A nanobody against the hydrogenase maturation protease of Halomonas beimenensis

An arginine stood out on one helix of the target site, with an aspartate a turn away and nonpolar side chains around it. A proline-bearing loop and a strand completed much of this surface of the Halomonas beimenensis hydrogenase maturation protease. All structures and binding effects described here were computed, and only experiment could confirm them.

Target sequence: MSQAAPPRVLVVGLGNPDRGDDGVGVLLATRLADSLPDGVGLLTGGRDVLSLIDDWAGYDVMLALDAAAPMGHPGRVHRLTSSGEWPVETQAPLSGHALGLFEALALARTLHLPVPHSVVIFAIEAADLTPGAPLSPAVAAAMPGMVERVVDEVARRAART

Starting nanobody: QVQLVQSGGGLVQAGGSLRLSCAASVRTFSDYAMGWYRQAPGKQRELVADIVSETAAYYADSGKGRFTISRDNAKNTVYLQMNRLKPEDTAVYYCHALLAQIRPRKAWGQGTQVTVSS

Predicted starting complex, target first:
């Protein structure tokens, strides 16, 4: 019985960098570029999440980085793991980018296209989504800890099981 | 291949200001995340600031409130304005460019010395 290859991991920074805290996923992915092991895929930008179907087709694990809707604790980090269905309720803290991601995953499964077997979303609660605004202080303060958490998650996910 | 050419360093008294510039030799400059790092003697290279669009920037704590990163996409140039300089800001400053793709492209500038005298 042959040894399985290590899982291939893709990190994706979601969001619009020109809309205040909605840029945090892109900025975090940019910061990670020097901290991620060789062979880990990295995408950034305000991508249409449906275009991700072709992008993720070489990967077993996807880690998405995004802003979360404001819920009173700016900078708080939510970690969501999905290997399946997204809840139909719209009260989750996720942004429209992450909801679009789950829709793309469902579509790809329906069309029998390749999908990562594991998806992790790190969502950082926004305070300010104003076009042209800088990152809010609370969201900016969360960035160093998030770099560490993502690096740790990549290490756990790249380990064989 | 991206080439980064830096200018604007030098010697300044504490409390003074310097502006660093970094020009990039690419046609798709607006697609690059640009940044400034620094390395003081005996220390590891550390992030100072990065900027992923003309408005989206992140600042490390060491220069927050004193340093401003900006970019001019028409001139393929990124800037670091450093105000109220302290002797602790003495370091070699490096420009950095990142195109985040499945296989990321990275480039470093040649470095420029900034020396802040007391």
């Amino acid at each position: 019985m042959s040894q399985a290859a290590p899982p291939r991991v893709l990190v994706v920074g979601l969001g619009n960098p020109d809309r205040g805290d909605d840029g945090v996923g892109v900025l975090l992915a940019t910061r990670l570029a020097d901290s991620l092991p060789d062979g880990v895929g990295l995408l950034t930008g305000g991508r249409d999440v449906l275009s991700l179907i072709d992008d993720w087709a070489g990967y077993d694990v996807m880690l998405a980085l995004d802003a979360a809707a404001p819920m009173g604790h700016p900078g708080r980090v939510h970690r969501l793991t999905s290997s399946g269905e997204w809840p139909v309720e719209t009260q989750a803290p996720l942004s429209g980018h992450a909801l679009g991601l789950f829709e793309a995953l469902a579509l790809a499964r329906t069309l029998h296209l390749p999908v990562p077997h594991s998806v992790v979303i790190f969502a950082i609660e926004a305070a300010d989504l104003t076009p042209g605004a800088p990152l809010s202080p609370a969201v900016a303060a969360a960035m160093p800890g998030m770099v560490e958490r993502v690096v740790d998650e990549v290490a756990r996910r790249a380990a064989r099981t | 291949q991206v080439q980064l050419v830096q200018s604007g360093g030098g010697l300044v008294q504490a409390g003074g200001s310097l502006r660093l510039s970094c020009a990039a030799s690419v046609r798709t400059f607006s697609d690059y995340a640009m940044g400034w790092y620094r390395q003081a003697p005996g220390k590891q290279r550390e992030l100072v600031a990065d900027i992923v669009s003309e408005t989206a920037a992140y600042y490390a704590d060491s220069g927050k409130g004193r340093f401003t990163i900006s970019r001019d996409n028409a001139k393929n140039t990124v800037y670091l304005q450093m105000n109220r300089l302290k002797p602790e800001d003495t370091a070699v400053y490096y420009c950095h460019a990142l195109l985040a793709q499945i296989r990321p492209r990275k480039a470093w500038g040649q470095g420029t010395q900034v020396t802040v005298s007391s």

Residues were numbered sequentially along each chain, without an antibody numbering scheme. Initially, the binder's CDR2 lay against target Pro17, Asp18 and the helix carrying Arg31, while CDR3 reached from that helix to the strand at target Leu42. Each step tested a binder mutation against the parent, the best design up to that point.

1. Val52→Tyr was expected to make binding much weaker. In the parent, this CDR2 valine packed against target Pro17, Val26, Leu27 and Thr30. The variant could not be placed reliably on the target, suggesting that a phenol ring was a poor fit for a space shaped around a compact, branched side chain.

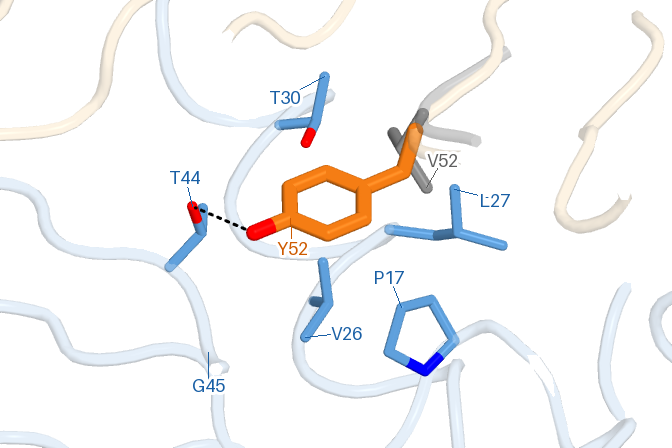
Val52→Tyr near target Pro17, Val26, Leu27 and Thr30, with the old side chain in gray, the new one in orange and target residues in blue. These views use one predicted model apiece and draw its polar contacts as dashes; some don't hold up in repeat predictions, and the text doesn't count them.

2. Ser53→Tyr was flagged for a steep fall in predicted affinity. The CDR2 serine had formed a hydrogen bond with target Asp18, and no convincing complex emerged without it. Tyrosine also carries a hydroxyl, but holds it much farther from the backbone, on a ring that probably lacked room.

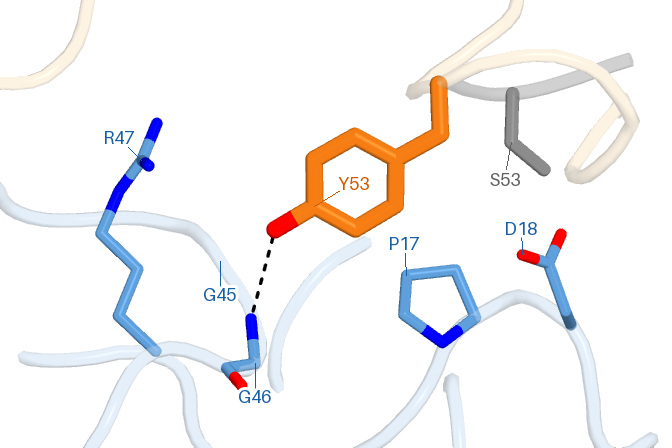
Ser53→Tyr beside target Pro17 and Asp18.

3. After Leu98→Ala, the binder showed a large computed loss of affinity relative to the parent. This CDR3 leucine had rested on Thr30 and Ala33 of the target helix. The variant's position was uncertain, plausibly because a methyl group could not cover the same surface.

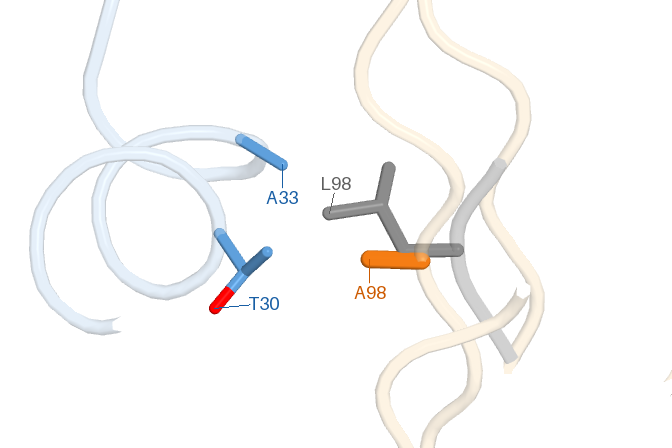
Leu98→Ala opposite target Thr30 and Ala33.

4. There was reason to expect far weaker binding from Ser53→Phe. The mutation removed the hydroxyl that bonded to target Asp18, and no dependable binding mode was found. Both aromatic replacements had now fared alike, which pointed toward a problem with bulk.

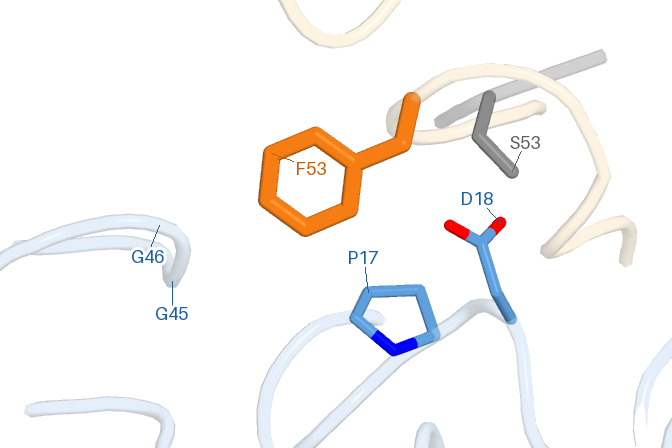
Ser53→Phe with target Pro17 and Asp18.

5. Ile102→Pro registered a sharp drop in modelled affinity. The CDR3 isoleucine had packed against target Leu43 and Tyr59, whereas the proline variant had no well-defined place on the target. Proline offers less nonpolar reach and lacks a backbone NH, and either could have mattered beside a strand.

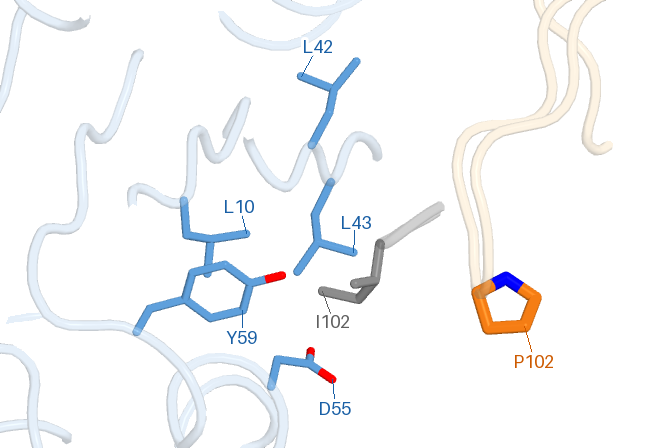
Ile102→Pro, laid onto the parent's pose, near target Leu42, Leu43 and Tyr59.

6. With Ala56→Arg, predicted affinity fell far below the parent's. The CDR2 alanine had touched target Pro17, and its replacement left the complex unresolved. A long, charged side chain may have been hard to accommodate against that nonpolar ring, even with target Asp18 nearby.

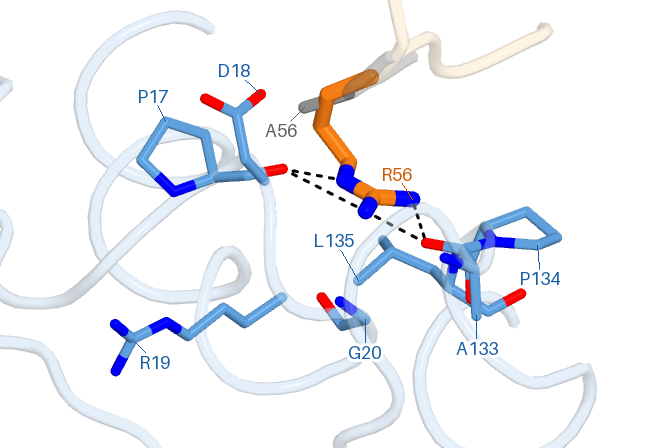
Ala56→Arg among target Pro17, Asp18, Gly20 and Leu135.

7. Ser53→Pro was expected to weaken binding severely. No trustworthy arrangement of the two proteins was obtained. Although proline is small, it could not supply the serine's hydrogen bond to target Asp18, and its ring may also have distorted the CDR2 turn.

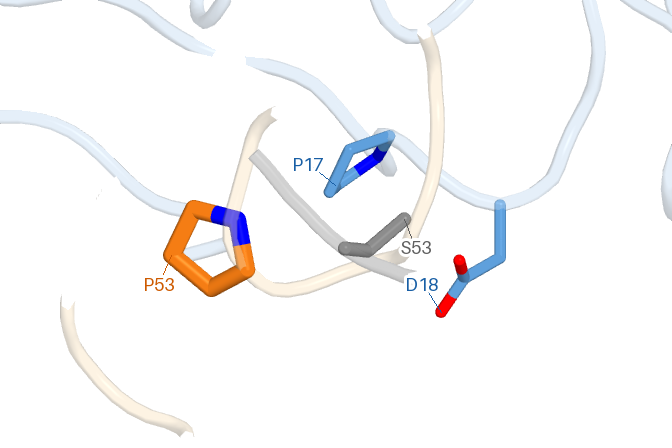
Ser53→Pro, laid onto the parent's pose, beside target Pro17 and Asp18.

8. Thr55→Tyr was marked by a clear rise in predicted affinity. The CDR2 threonine had hydrogen-bonded to target Asp18 and packed on Gly132, and the tyrosine gave up that bond to lie against both residues. Binder Ser53 also gained a hydrogen bond to the backbone of target Pro17, and binder Ala56 reached target Leu27. Broader packing and a better-seated loop apparently outweighed the lost bond. This design became the parent.

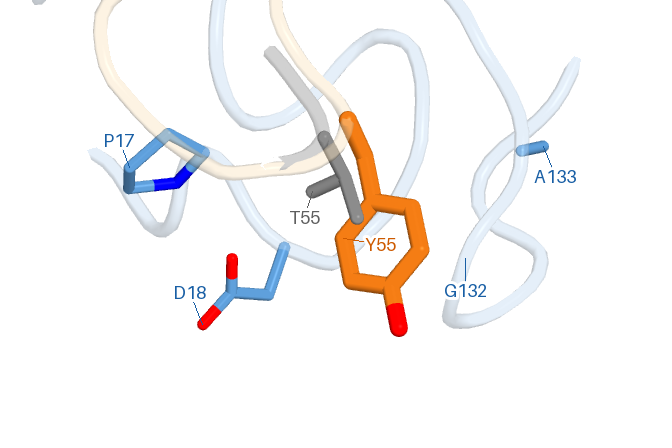
Thr55→Tyr alongside target Asp18 and Gly132.

9. After Ser53→Leu, computed affinity was far below that of the new parent. The serine had by then been packing on target Pro17 and bonding to both its backbone and Asp18. Leucine, larger and without a polar group, could not reproduce those bonds, and the variant had no credible docking position.

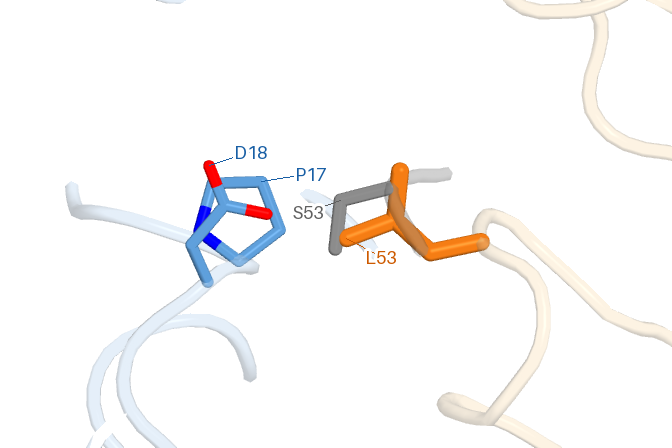
Ser53→Leu facing target Pro17 and Asp18.

10. There were grounds to expect much weaker binding from Ala57→Leu. This CDR2 alanine only grazed target Leu27 and Leu135, yet enlarging it left the binding mode in doubt. Such slight contacts did not explain so large an effect.

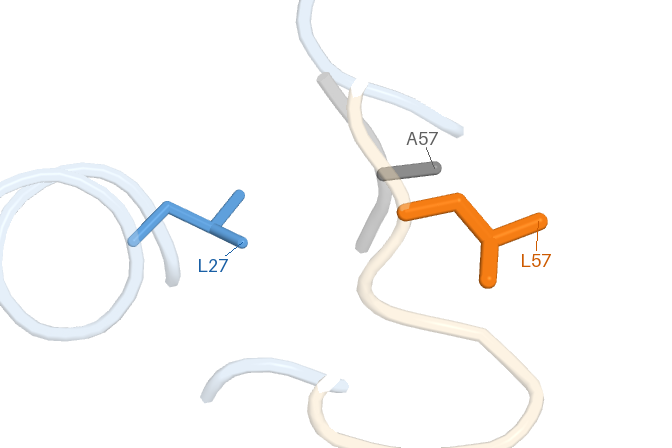
Ala57→Leu near target Leu27.

11. Ser53→Thr was flagged for a heavy loss of predicted affinity. Threonine retained a hydroxyl that might have bonded to target Pro17 or Asp18, but the variant still could not be positioned reliably. Taken with the earlier replacements, this suggested that the position required serine's small size and conformational freedom, and that a hydroxyl alone was insufficient.

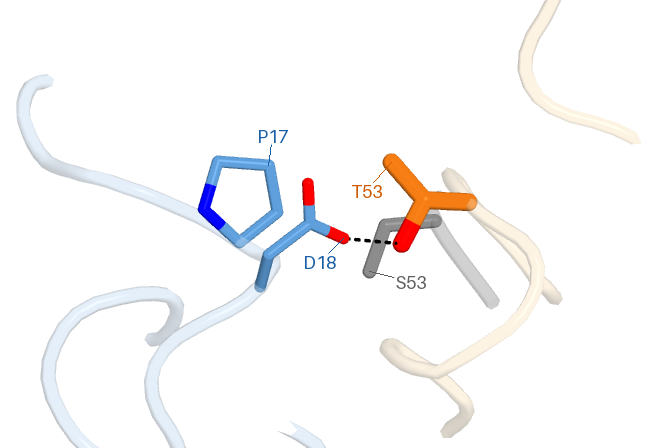
Ser53→Thr next to target Pro17 and Asp18.

12. Following Asp50→Glu, the binder showed a large modelled loss of affinity. In the parent, this CDR2 aspartate formed a salt bridge with target Arg31. Glutamate preserved the charge but yielded no convincing complex, perhaps because the extra methylene misplaced the carboxylate or crowded its neighbors.

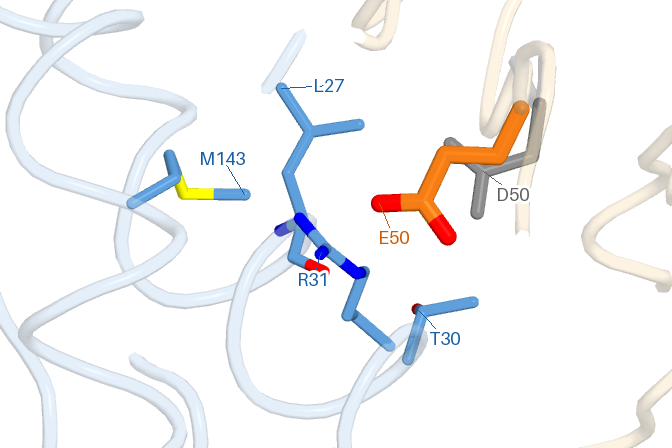
Asp50→Glu with target Leu27, Thr30, Arg31 and Met143.

13. Ala56→Tyr was expected to make binding far weaker. The alanine had sat against target Pro17 and Leu27, and the tyrosine variant found no clear footing. Like arginine, tyrosine is long and polar at its tip, and it may have overfilled the space between loop and helix.

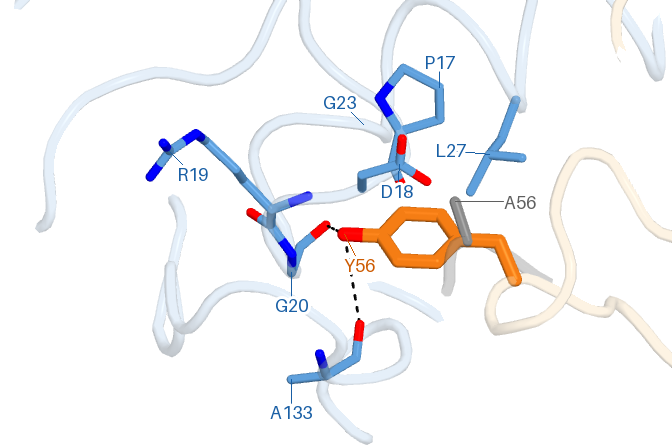
Ala56→Tyr among target Pro17, Gly20, Gly23 and Leu27.

14. Ala56→Leu registered a large rise in predicted affinity. Leucine kept the contacts with target Pro17 and Leu27 and added Gly20, Gly23, Pro134 and Leu135. It appeared to fill a nonpolar hollow that alanine had left partly empty and that suited neither arginine nor tyrosine. Elsewhere, binder Tyr58 gained packing on target Leu27, and binder Ala100 formed a backbone hydrogen bond with target Thr44. Binder Val52 lost contact with target Pro17, and Ser53 lost its bond to target Asp18, which was evidently dispensable here. The mutation was carried forward with Tyr55.

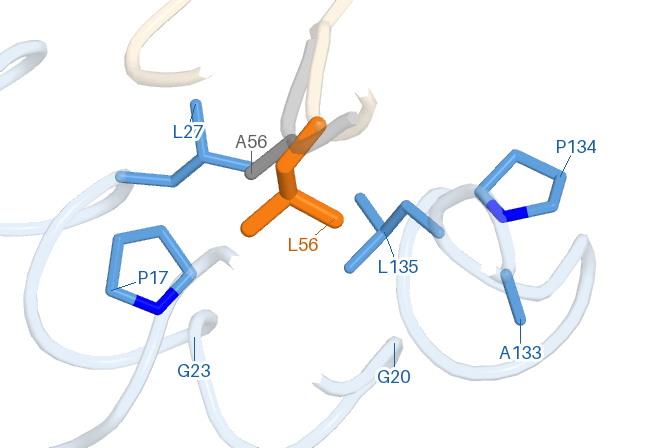
Ala56→Leu surrounded by target Pro17, Gly20, Gly23, Leu27, Pro134 and Leu135.

15. After Tyr55→Asp, computed affinity lay far below the parent's. The aspartate still touched target Gly132, but replaced the ring's packing on target Asp18 with a close approach of like charges. Binder Tyr37 and Asp50 lost their polar contacts with target Arg31, and Leu56 left target Pro134. Repulsion and reduced packing were the likely causes, and the parent kept its tyrosine.

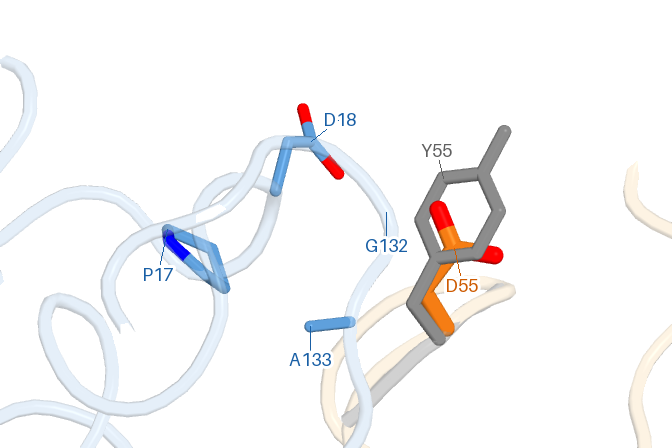
Tyr55→Asp beside target Asp18 and Gly132.

16. Ala100→Gln was expected to leave binding about as strong as before. The CDR3 alanine had packed on target Leu42 and Thr44 and shared a backbone hydrogen bond with Thr44. Glutamine instead lay along Thr44, Gly45 and Arg47, bonding to the Gly45 backbone, while binder Lys106 gained packing on target Asp34. However, binder Ile102 lost its backbone bond to target Leu42, and Tyr37 and Asp50 lost their bonds to target Arg31. Gains and losses seemed to cancel, and the mutation was not retained.

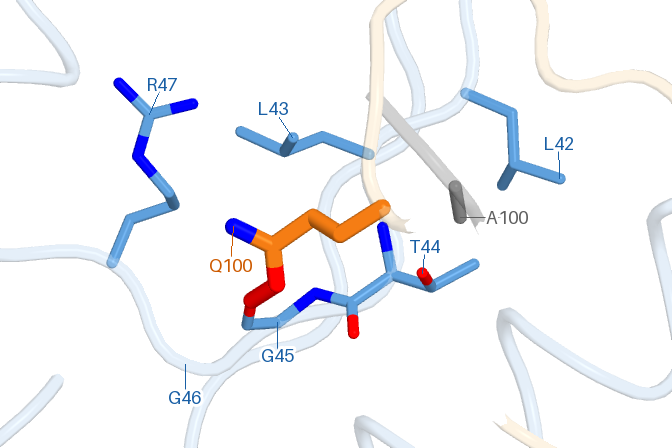
Ala100→Gln along target Leu42, Thr44, Gly45 and Arg47.

17. Val52→Ala was marked by a steep decline in modelled affinity. The valine had covered target Val26, Leu27 and Thr30, and trimming it left no reliable complex. Since tyrosine had also fared badly, this helical patch appeared to need a closely matched side-chain volume.

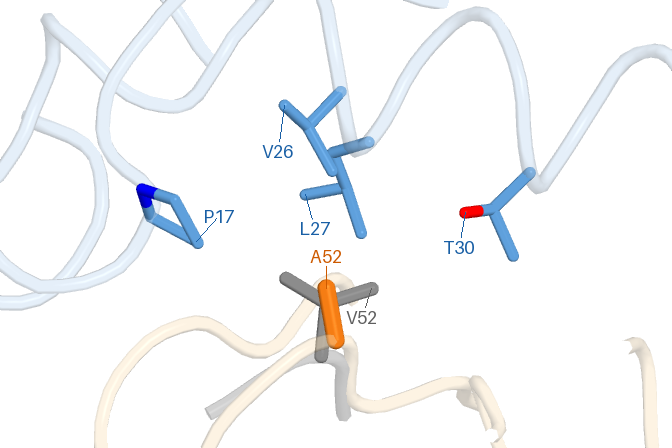
Val52→Ala opposite target Val26, Leu27 and Thr30.

18. With Lys106→Arg, the binder showed a clear predicted gain over the parent. Both CDR3 side chains packed on target Ala33, hydrogen-bonded to its backbone and formed a salt bridge with target Asp34. The unchanged contacts did not account for the gain, although the planar guanidinium group may have offered better bonding geometry. The mutation was kept.

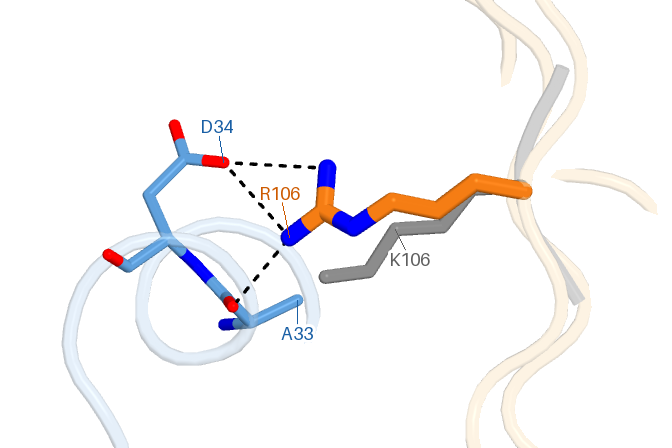
Lys106→Arg at target Ala33 and Asp34.

The best design combined Thr55→Tyr + Ala56→Leu + Lys106→Arg. Its interface was modelled with confidence, and it was predicted to bind far better than the starting nanobody.

Final nanobody: QVQLVQSGGGLVQAGGSLRLSCAASVRTFSDYAMGWYRQAPGKQRELVADIVSEYLAYYADSGKGRFTISRDNAKNTVYLQMNRLKPEDTAVYYCHALLAQIRPRRAWGQGTQVTVSS

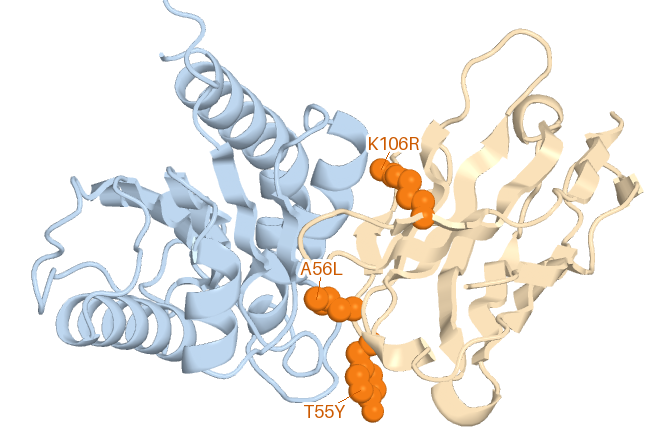
The final complex, with the target in pale blue, the binder in pale orange and side chains differing from the start as orange spheres.

Overall, the predictions favored closely fitted side chains in CDR2. Binder position 56 called for leucine in the hollow bounded by target Pro17, Leu27 and Leu135, and position 55 for tyrosine across target Asp18 and Gly132. Valine suited position 52 against the helix, serine suited position 53 beside target Pro17, and alanine was preferred at 57.

Around the charged part of the helix, the favored binder paired Asp50 with target Arg31 and Arg106 with target Asp34, while framework Tyr37 bonded to both. Binder Leu98 covered target Thr30 and Ala33, and Ile102 supplied packing and a backbone bond along the target strand. Position 100 accepted either alanine or glutamine.

The predictions argued against negative charge beside target Asp18, long polar side chains at binder position 56, proline at 102, and trimming Val52 or Leu98 to alanine. Even conservative changes were disfavored at Asp50 and Ser53, where shape seemed to matter as much as the functional group.